Designing a nanobody against a bacterial cyclase

Target cyclase sequence: MNQYVSVTVWKWSEPLDWVKMQEEQAGYMKDAPKGTTVRWFQIDEKTHGSVLTFASKEVYDNMKAEVDEHRSTQTACELIHVHEGVVKAESWAQACDHGH

Starting nanobody (VHH) sequence: DVQLVESGGGLVHPGGSLRLSCAASGRTDDLGIMGWFRQAPGKDREFVAAIGLGSGRTYYADSVQGRFTISRDNDKNSVYLQMNSLKPEDTAVYYCAAKDWGWTVDAEKFYKYWGRGTQVTVSS

Folding the sequences together gives this model.
């Protein structure tokens, strides 16, 4: 089944605290369904982006009501952008194959 | 699908202790959170405690903090609720509940799987 991706951008009222944010993310991810991944990245001092990937759209749909509530109830930050979709193509660079 | 079976309820005097168990069976590999809710006669069902099955992180309602301890045994697909210093107001039907994943552990609307409940009665 094709993976499903949710890309979000968040604006914070205070500068990002990556130590705290990493600790919280790591905690939540230990309980996540298999095949779930997340990457957070810094856009500026108070803005971060998130790439959250689920194993399938079905996995995401089963959680969508809670995802929507979680995103709408944040008090320290505000959701600015959401873009979501099914992965239709993916590729990776080949690792250097040691004889090169 | 997932089935949850509670056990360990009963009658106990104030100040006493009970240990509830919840065994999960069926398609349990995707479960991320398990917990307990309770419903006293004539009241809404309320959150008691939850545990992250991967993380071991625990969550408690204020009314039980320090008296109840939730734990897990992933090999047996089971969670336990140790209830100490029991009070008459803890009298309720206790329900085991489970969900795949999420950030909100204390909202019953996000729990997909429910046991049938076990009665706990605390009375003098």
């Amino acid at each position: 089944m094709n993976q499903y991706v949710s890309v979000t951008v968040w604006k914070w009222s205070e500068p990002l605290d990556w130590v705290k944010m990493q600790e919280e993310q790591a905690g939540y991810m230990k309980d996540a369904p298999k095949g779930t991944t997340v990457r957070w990245f810094q856009i500026d001092e108070k803005t971060h982006g998130s790439v959250l990937t689920f194993a399938s759209k079905e996995v995401y749909d089963n959680m969508k009501a809670e995802v929507d509530e979680h995103r709408s109830t944040q008090t320290a930050c505000e959701l600015i952008h959401v873009h979501e979709g099914v992965v239709k193509a993916e590729s990776w660079a080949q690792a250097c194959d040691h004889g090169h | 699908d997932v089935q949850l079976v509670e056990s360990g309820g009963g009658l106990v005097h104030p100040g006493g202790s009970l240990r509830l168990s919840c065994a999960a069976s069926g398609r349990t590999d995707d479960l991320g959170i398990m917990g307990w809710f309770r419903q006293a006669p004539g009241k809404d069902r309320e959150f008691v405690a939850a545990i992250g099955l991967g993380s071991g992180r625990t969550y408690y309602a204020d009314s039980v903090q320090g008296r109840f301890t939730i734990s897990r045994d992933n090999d047996k697909n089971s969670v336990y609720l140790q209830m100490n210093s029991l009070k008459p107001e803890d009298t309720a039907v206790y329900y085991c509940a489970a969900k795949d994943w999420g950030w909100t552990v204390d909202a019953e609307k996000f729990y997909k799987y429910w046991g049938r409940g076990t009665q706990v009665t605390v009375s003098s």

The site comprised two helical stretches of the target, around Tyr28 and from Asn62 to His70, the loop carrying Asp31, and nearby strand residues. The starting binder met Asp31 with CDR2, while CDR3 set Trp101 and Trp103 against Tyr28 and its hydrophobic neighbours and paired Lys99 and Lys109 with the target's Glu66 and Glu69.

All structures and outcomes here were predicted by a model, and none was tested experimentally. Numbering is sequential along each chain, not by an antibody scheme. Mutated residues are always the binder's, and the residues they touch are the target's. Each design was compared with its parent, the best design up to that point.

The first design changed Gly32 to Asn and Gly102 to Arg, where the glycines had grazed Asp31 and Glu66, respectively. Of the two, parent and variant, the better predicted binder was the parent. Both new side chains lay against Asp31, and Arg102 also against Tyr28, but the binder's Trp101 lost Met29 and Asp31. The added bulk may have unseated the tryptophan.

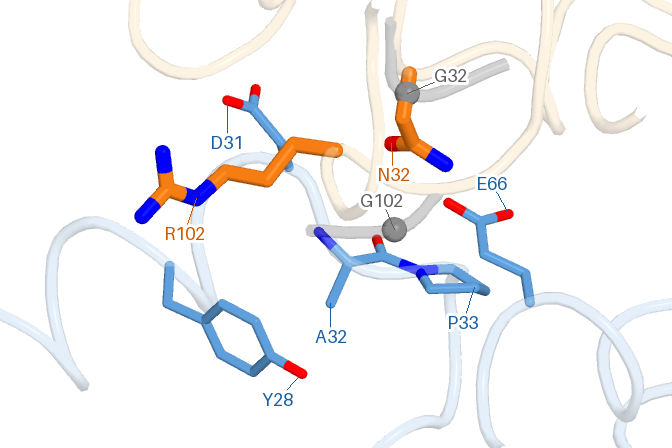
Gly102 to Arg and Gly32 to Asn near the target's Tyr28, Asp31 and Glu66, with old side chains gray, new ones orange and target residues blue. These views use one predicted model apiece and draw its polar contacts as dashes; the description keeps to bonds found in a majority of the models.

Next came Gly54 to Tyr and Phe110 to Asn. Gly54 had made a backbone hydrogen bond to Asp31, and Phe110 had rested on Ala65, Glu66 and Glu69. As a result of these mutations, predicted affinity fell sharply. No reliable complex emerged; crowding at 54 or loss of the ring at 110 could have been responsible.

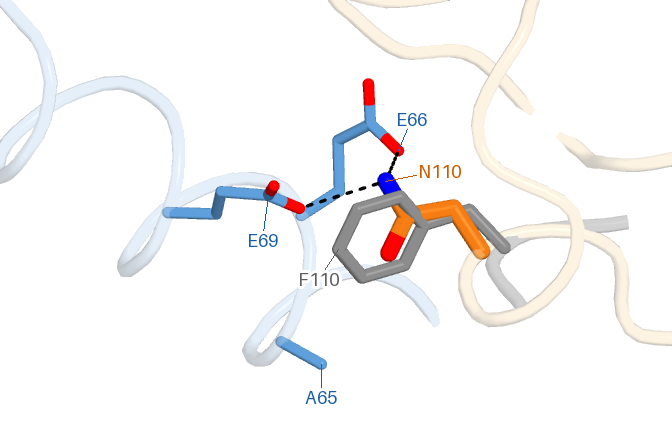
Phe110 to Asn, with the target's Ala65, Glu66 and Glu69.

Another design combined Asp100 to Arg, Thr104 to Val and Ala107 to Asn. Asp100 had brushed Asp31, Thr104 had bonded through its backbone to Glu66, and Ala107 had no lasting contact. With these present, the modelled hold on the target stayed about the same, and the parent was kept. Val104 retained the bond and added packing on Glu66, but Arg100 and Asn107 only skimmed the surface, and the binder's Trp101 lost Phe54.

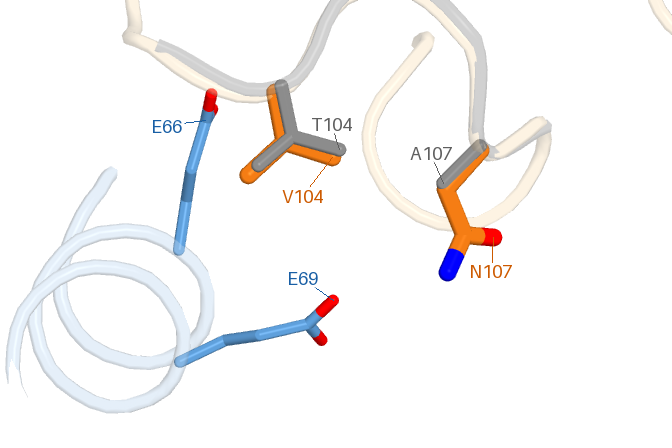
Thr104 to Val and Ala107 to Asn, with the target's Glu66 and Glu69.

Gly32 to His, Ile33 to Arg and Gly54 to Thr altered two residues that lightly touched Asp31 and one that bonded to it. Against the parent, predicted binding was far weaker. The model could not place the binder with confidence, perhaps because larger side chains congested the approach to Asp31.

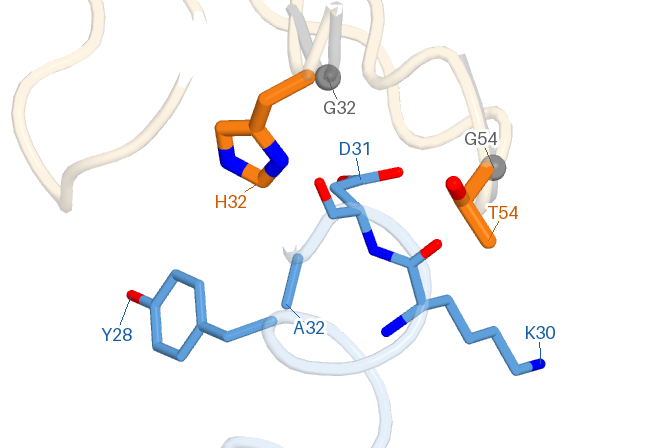
Gly32 to His and Gly54 to Thr, overlaid on the parent's pose near the target's Tyr28, Lys30 and Asp31.

Gly54 to Lys was paired with Ser55 to Gly. Both old residues had hydrogen-bonded to Asp31, and the serine had also leaned on Lys30. Predicted engagement of the target waned drastically, leaving no dependable pose. Lysine complemented the aspartate in charge, but this turn may have needed glycine's backbone freedom at 54, or the serine's contacts.

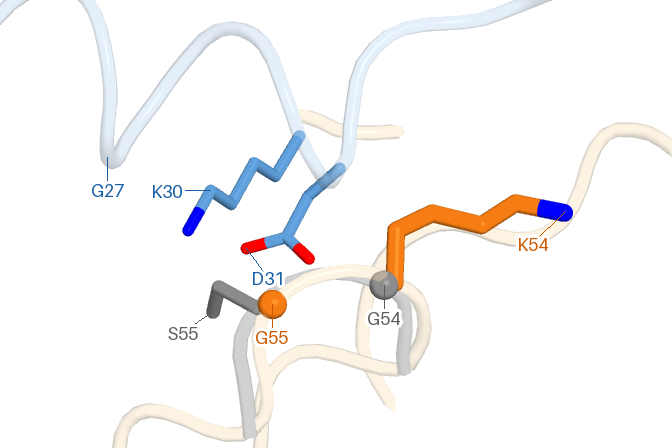
Ser55 to Gly and Gly54 to Lys, overlaid on the parent's pose near the target's Gly27, Lys30 and Asp31.

Gly54 to Glu and Gly102 to Arg replaced the glycines beside Asp31 and Glu66. The parent was by far the better predicted binder, and the variant's position was unresolved. Arg102 had earlier allowed a complex, so suspicion fell on Glu54, which brought bulk and like charge toward Asp31.

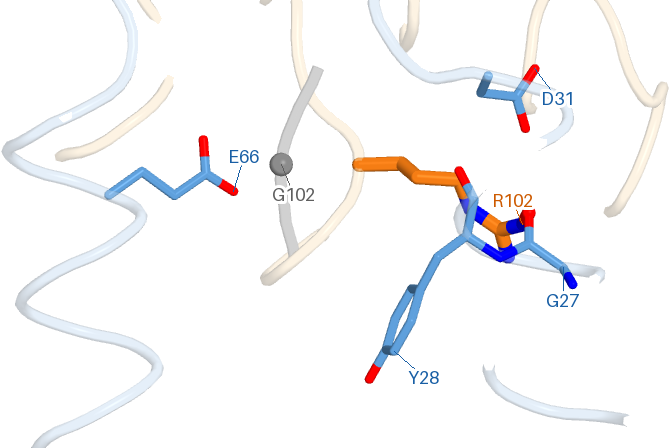
Gly102 to Arg, with the target's Gly27, Tyr28, Asp31 and Glu66.

The next design changed Gly52, in slight contact with Asp31, to Arg, and Thr104, backbone-bonded to Glu66, to Val. Predicted affinity increased as a result, and this became the parent. Arg52 packed on Tyr28, while Val104 kept the bond and covered Glu66, Glu69 and His70. The binder's Arg57 gained Gly27 and a salt bridge to Glu24, and Trp103 reached Leu52, although Ser55 lost a bond to Asp31 and Trp101 lost Phe54. Broader packing across both helices probably outweighed those losses.

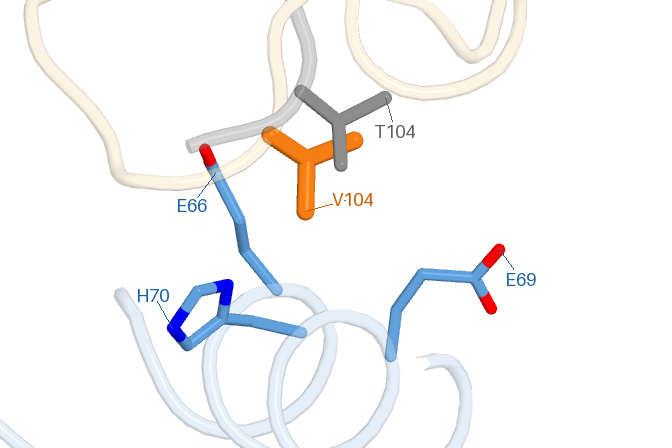
Thr104 to Val, with the target's Glu66, Glu69 and His70.

Trp101 to Ala, Val104 to Thr and Phe110 to Leu followed. Trp101 had bonded to the Tyr28 backbone and packed on Tyr28, Met29, Asp31, Ala32, Pro33 and Met63; the other two had covered the Glu66 helix. With these mutations, the predicted hold loosened greatly, and no credible pose remained. Threonine had served at 104 before, so the missing aromatic rings were the likelier cause.

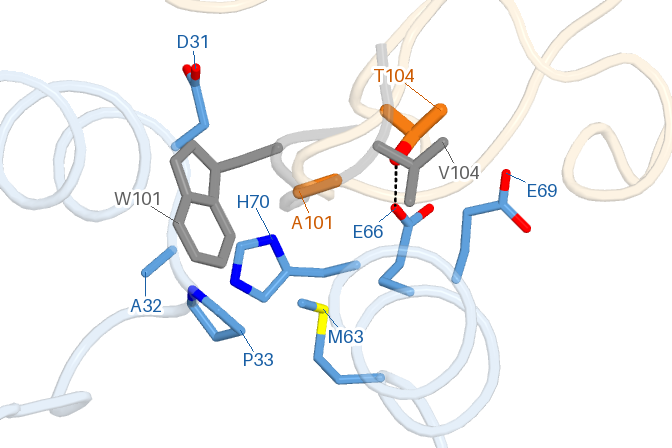
Trp101 to Ala and Val104 to Thr, with the target's Asp31, Pro33, Met63, Glu66 and His70.

Asp100 to Arg and Ala107 to Asn were then tried on this parent, in which Asp100 had no stable contact and Ala107 grazed Glu69. The variant was predicted to be stronger than the parent and replaced it. Arg100 hydrogen-bonded to the Asn62 backbone, and Asn107 bonded to and packed on Glu69, though the binder's Asp106 now sat near that like charge. This design differed from the earlier neutral triple only by Arg52, suggesting that Arg52 helped seat the binder where these hydrogen bonds could form.

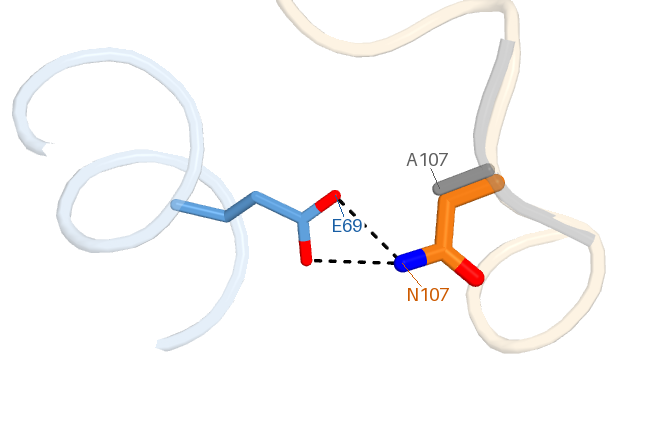
Ala107 to Asn, with the target's Glu69.

Gly32 to Tyr and Gly54 to Pro revisited the glycines that brushed and bonded to Asp31. Modelled engagement dropped steeply. Tyr32 scarcely reached Asp31 and Pro33, Pro54 packed on Asp31 without the hydrogen bond, and the binder's Arg100 lost its bond to Asn62. Proline has no backbone NH to donate, which plausibly contributed.

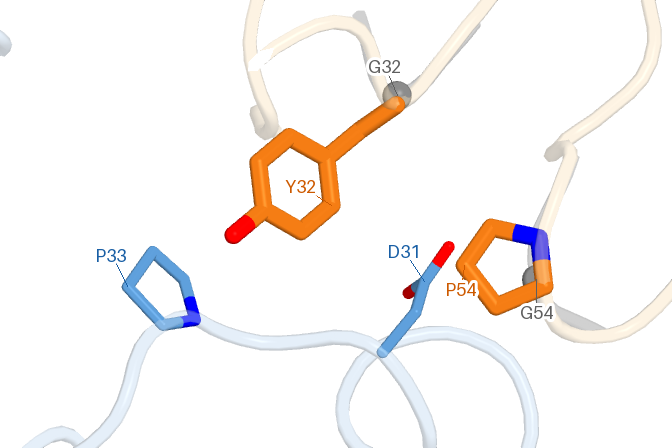
Gly54 to Pro and Gly32 to Tyr, with the target's Asp31 and Pro33.

Trp101 to Met came with Trp103 to Asn. Trp101 had spanned Tyr28, Pro33 and Met63, while Trp103 had packed on Tyr28, Leu52, Phe54, Met63, Val67 and His70 and bonded through its backbone to Glu66. Of the two designs, the parent was expected to bind much better. The variant found no convincing position, presumably because smaller side chains could not fill this hydrophobic region.

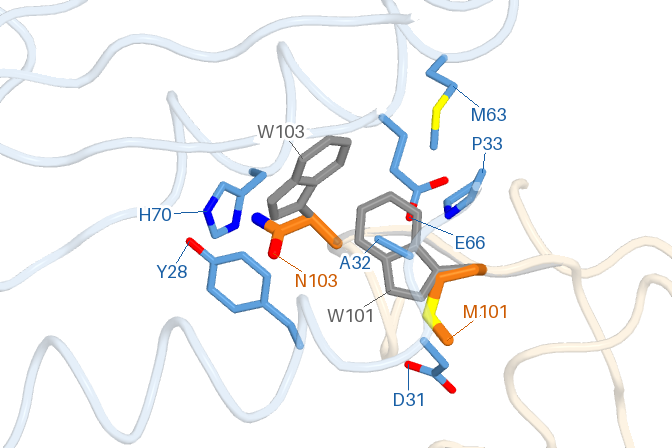
Trp103 to Asn and Trp101 to Met, overlaid on the parent's pose near the target's Tyr28, Pro33, Met63 and His70.

A further design carried Arg57 to Met, Asp106 to Thr and Lys112 to Ala. Arg57 had by now only packed on Gly27, Asp106 had lain near Glu69, and Lys112 had no regular partner. Predicted affinity held roughly level, so the parent stayed. Met57 kept the Gly27 contact, and neither Thr106 nor Ala112 steadily met the target. Removing the like charge brought no evident net benefit.

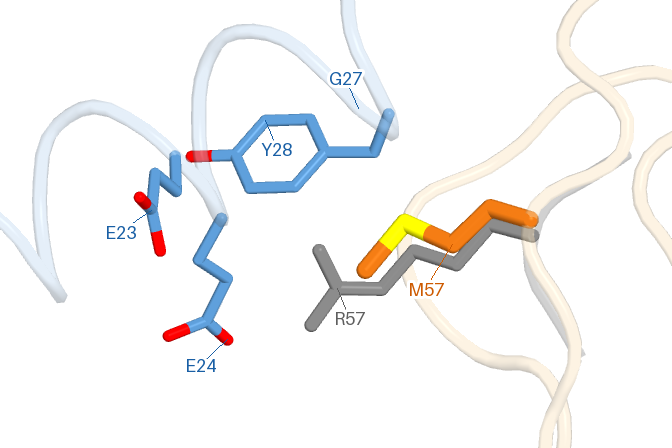
Arg57 to Met, with the target's Glu23, Glu24, Gly27 and Tyr28.

Arg100 to Glu and Asn107 to Pro replaced the residues bonded to Asn62 and Glu69. With both present, the computed hold slackened severely. Glu100 made no lasting contact, Pro107 merely packed on Glu69, and the binder's Trp101 lost Met29. Neither new side chain could donate a hydrogen bond, and glutamate probably suited this acidic surface poorly.

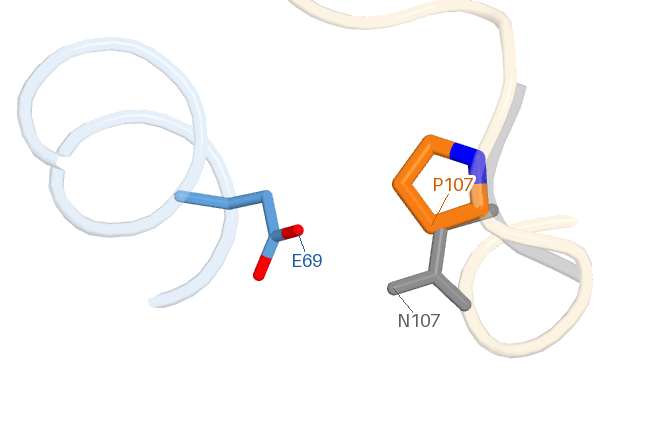
Asn107 to Pro, with the target's Glu69.

Leu53 to Arg and Phe110 to Val changed a marginal contact with Asp31 and the ring lying on Ala65, Glu66 and Glu69. Compared with the parent, predicted binding was much weaker, with no trustworthy pose. Valine may have been too short to cover the helix, though Arg53 could also have disturbed CDR2.

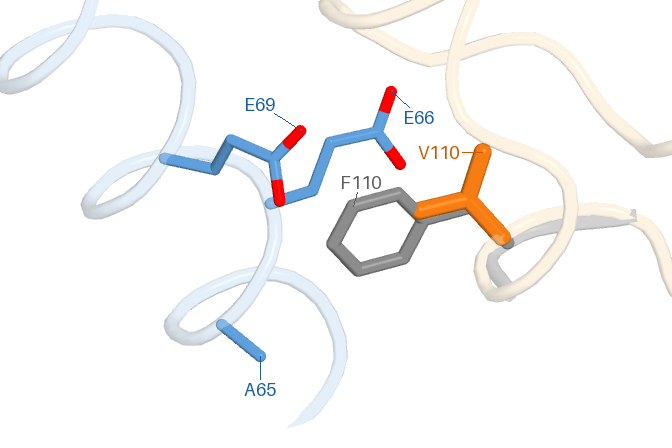
Phe110 to Val, overlaid on the parent's pose near the target's Ala65, Glu66 and Glu69.

Arg52 to Gln and Val104 to Tyr altered the packing on Tyr28 and on Glu66, Glu69 and His70, respectively. Predicted engagement fell away heavily, and the binder could not be placed reliably. Tyrosine was perhaps too large for the valine's space, and glutamine may not have reproduced the arginine's packing.

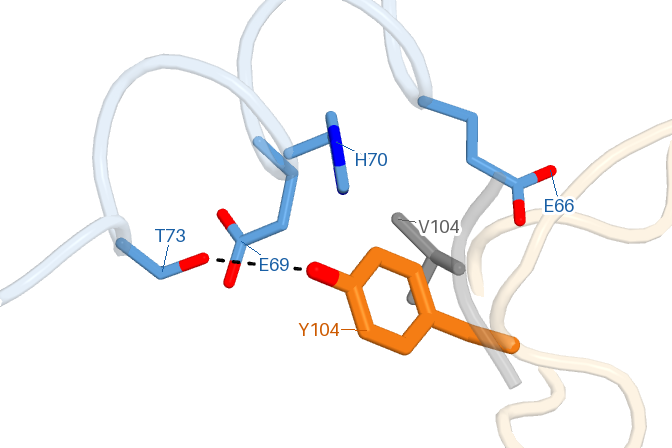
Val104 to Tyr, with the target's Glu66, Glu69, His70 and Thr73.

Val104 to Ser and Asn107 to Leu changed two residues that met at Glu69, the valine by packing and the asparagine also by hydrogen bonding. The better predicted binder, by a wide margin, was the parent. No firm pose emerged, possibly because serine offered too little packing surface and leucine no polar partner for the glutamate.

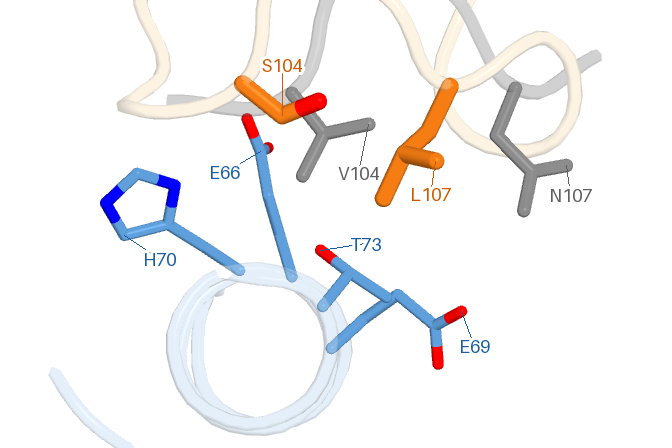
Val104 to Ser and Asn107 to Leu, with the target's Glu66, Glu69, His70 and Thr73.

Leu31 to Thr was combined with Arg57 to Met and Lys112 to Ala. Of the old residues, only Arg57 had a steady contact, with Gly27. Predicted affinity rose, and this design became the parent. Met57 packed on Gly27 and the other two still had no steady partner, so the contacts did not explain the gain. Unlike the earlier neutral design with Met57 and Ala112, this one had Thr31 and kept Asp106; either could have mattered.

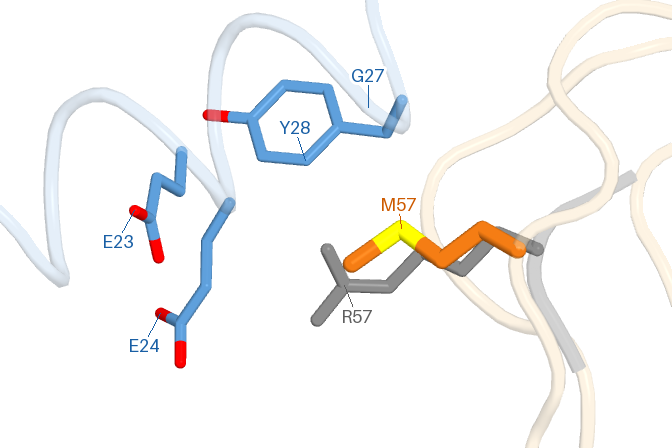
Arg57 to Met, with the target's Glu23, Glu24, Gly27 and Tyr28.

Ser55 to Tyr and Phe110 to Thr came next. Ser55 had bonded to the Gly27 backbone and packed on Lys30, while Phe110 had lain on the Glu66 helix. With these in place, the predicted hold loosened greatly. The binder adopted a different pose, with Tyr55 against Asp68, Glu69 and Ser72, and Thr110 grazing Lys30 and Asp31. These new contacts probably reflected loss of the original fit.

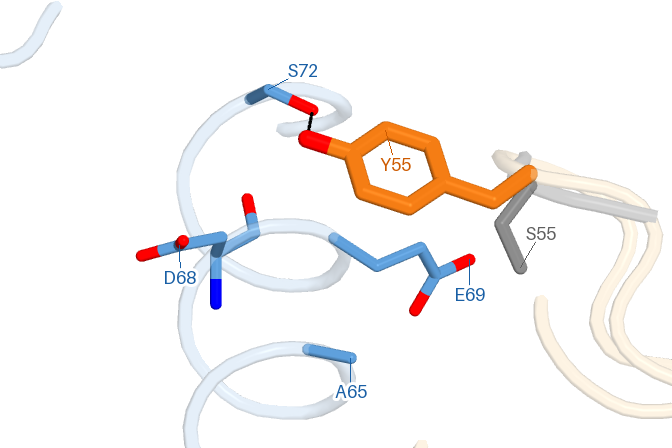
Ser55 to Tyr, with the old binder overlaid on the new pose near the target's Ala65, Asp68, Glu69 and Ser72.

Trp101 to Arg and Phe110 to Tyr changed the rings packed between Tyr28 and Pro33 and against Ala65, Glu66 and Glu69. Relative to the parent, the variant was predicted to be far weaker, and its placement was uncertain. A charge in the tryptophan's largely nonpolar site was the likelier problem, though the added hydroxyl at 110 was not tested separately.

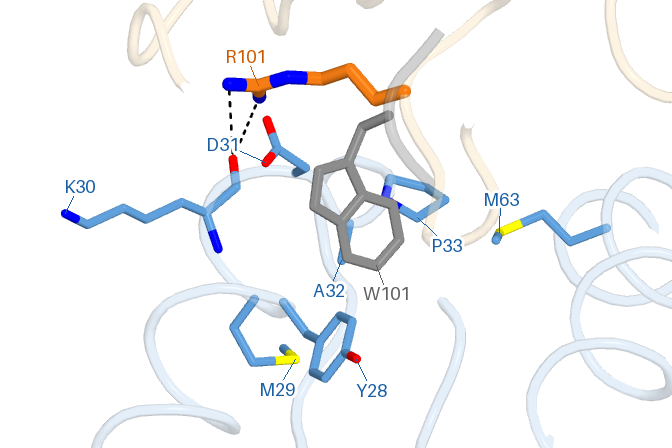
Trp101 to Arg, with the target's Tyr28, Met29, Asp31, Pro33 and Met63.

The best design overall carried Leu31 to Thr, Gly52 to Arg, Arg57 to Met, Asp100 to Arg, Thr104 to Val, Ala107 to Asn and Lys112 to Ala. It was predicted to bind far better than the starting nanobody, with a confidently modelled interface.

Its sequence was: DVQLVESGGGLVHPGGSLRLSCAASGRTDDTGIMGWFRQAPGKDREFVAAIRLGSGMTYYADSVQGRFTISRDNDKNSVYLQMNSLKPEDTAVYYCAAKRWGWVVDNEKFYAYWGRGTQVTVSS

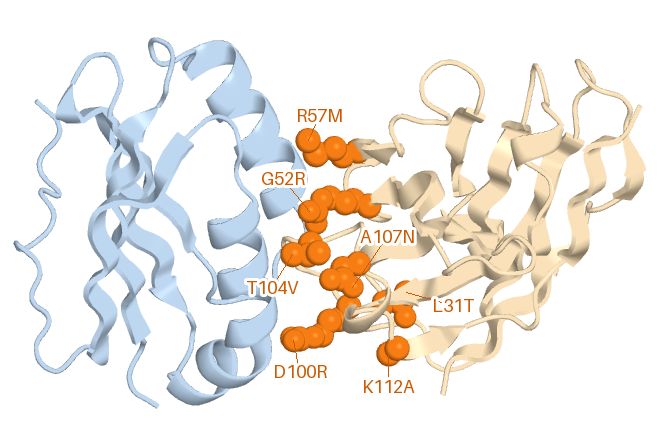
The final complex, with the target pale blue, the binder pale orange and side chains that differ from the start as orange spheres.

The predictions favored large aromatics at binder positions 101 and 103, covering the target's hydrophobic patch around Tyr28 and Met63, with Arg52 also packed on Tyr28. Along the acidic helix they favored Phe110 and a compact Val104 for packing, Lys99 and Lys109 for salt bridges to Glu66 and Glu69, and hydrogen-bond donors at 100 and 107. Near the target's Gly27 and Asp31 they favored a small Gly54 and Ser55, while position 57 accepted arginine or methionine.

Every design that replaced Gly54, Trp101, Trp103 or Phe110 was predicted to be far worse, although each carried other mutations too. The predictions therefore argued for keeping those residues, and against bulk at 32 and 102, acid at 100, or a much larger or smaller side chain at 104.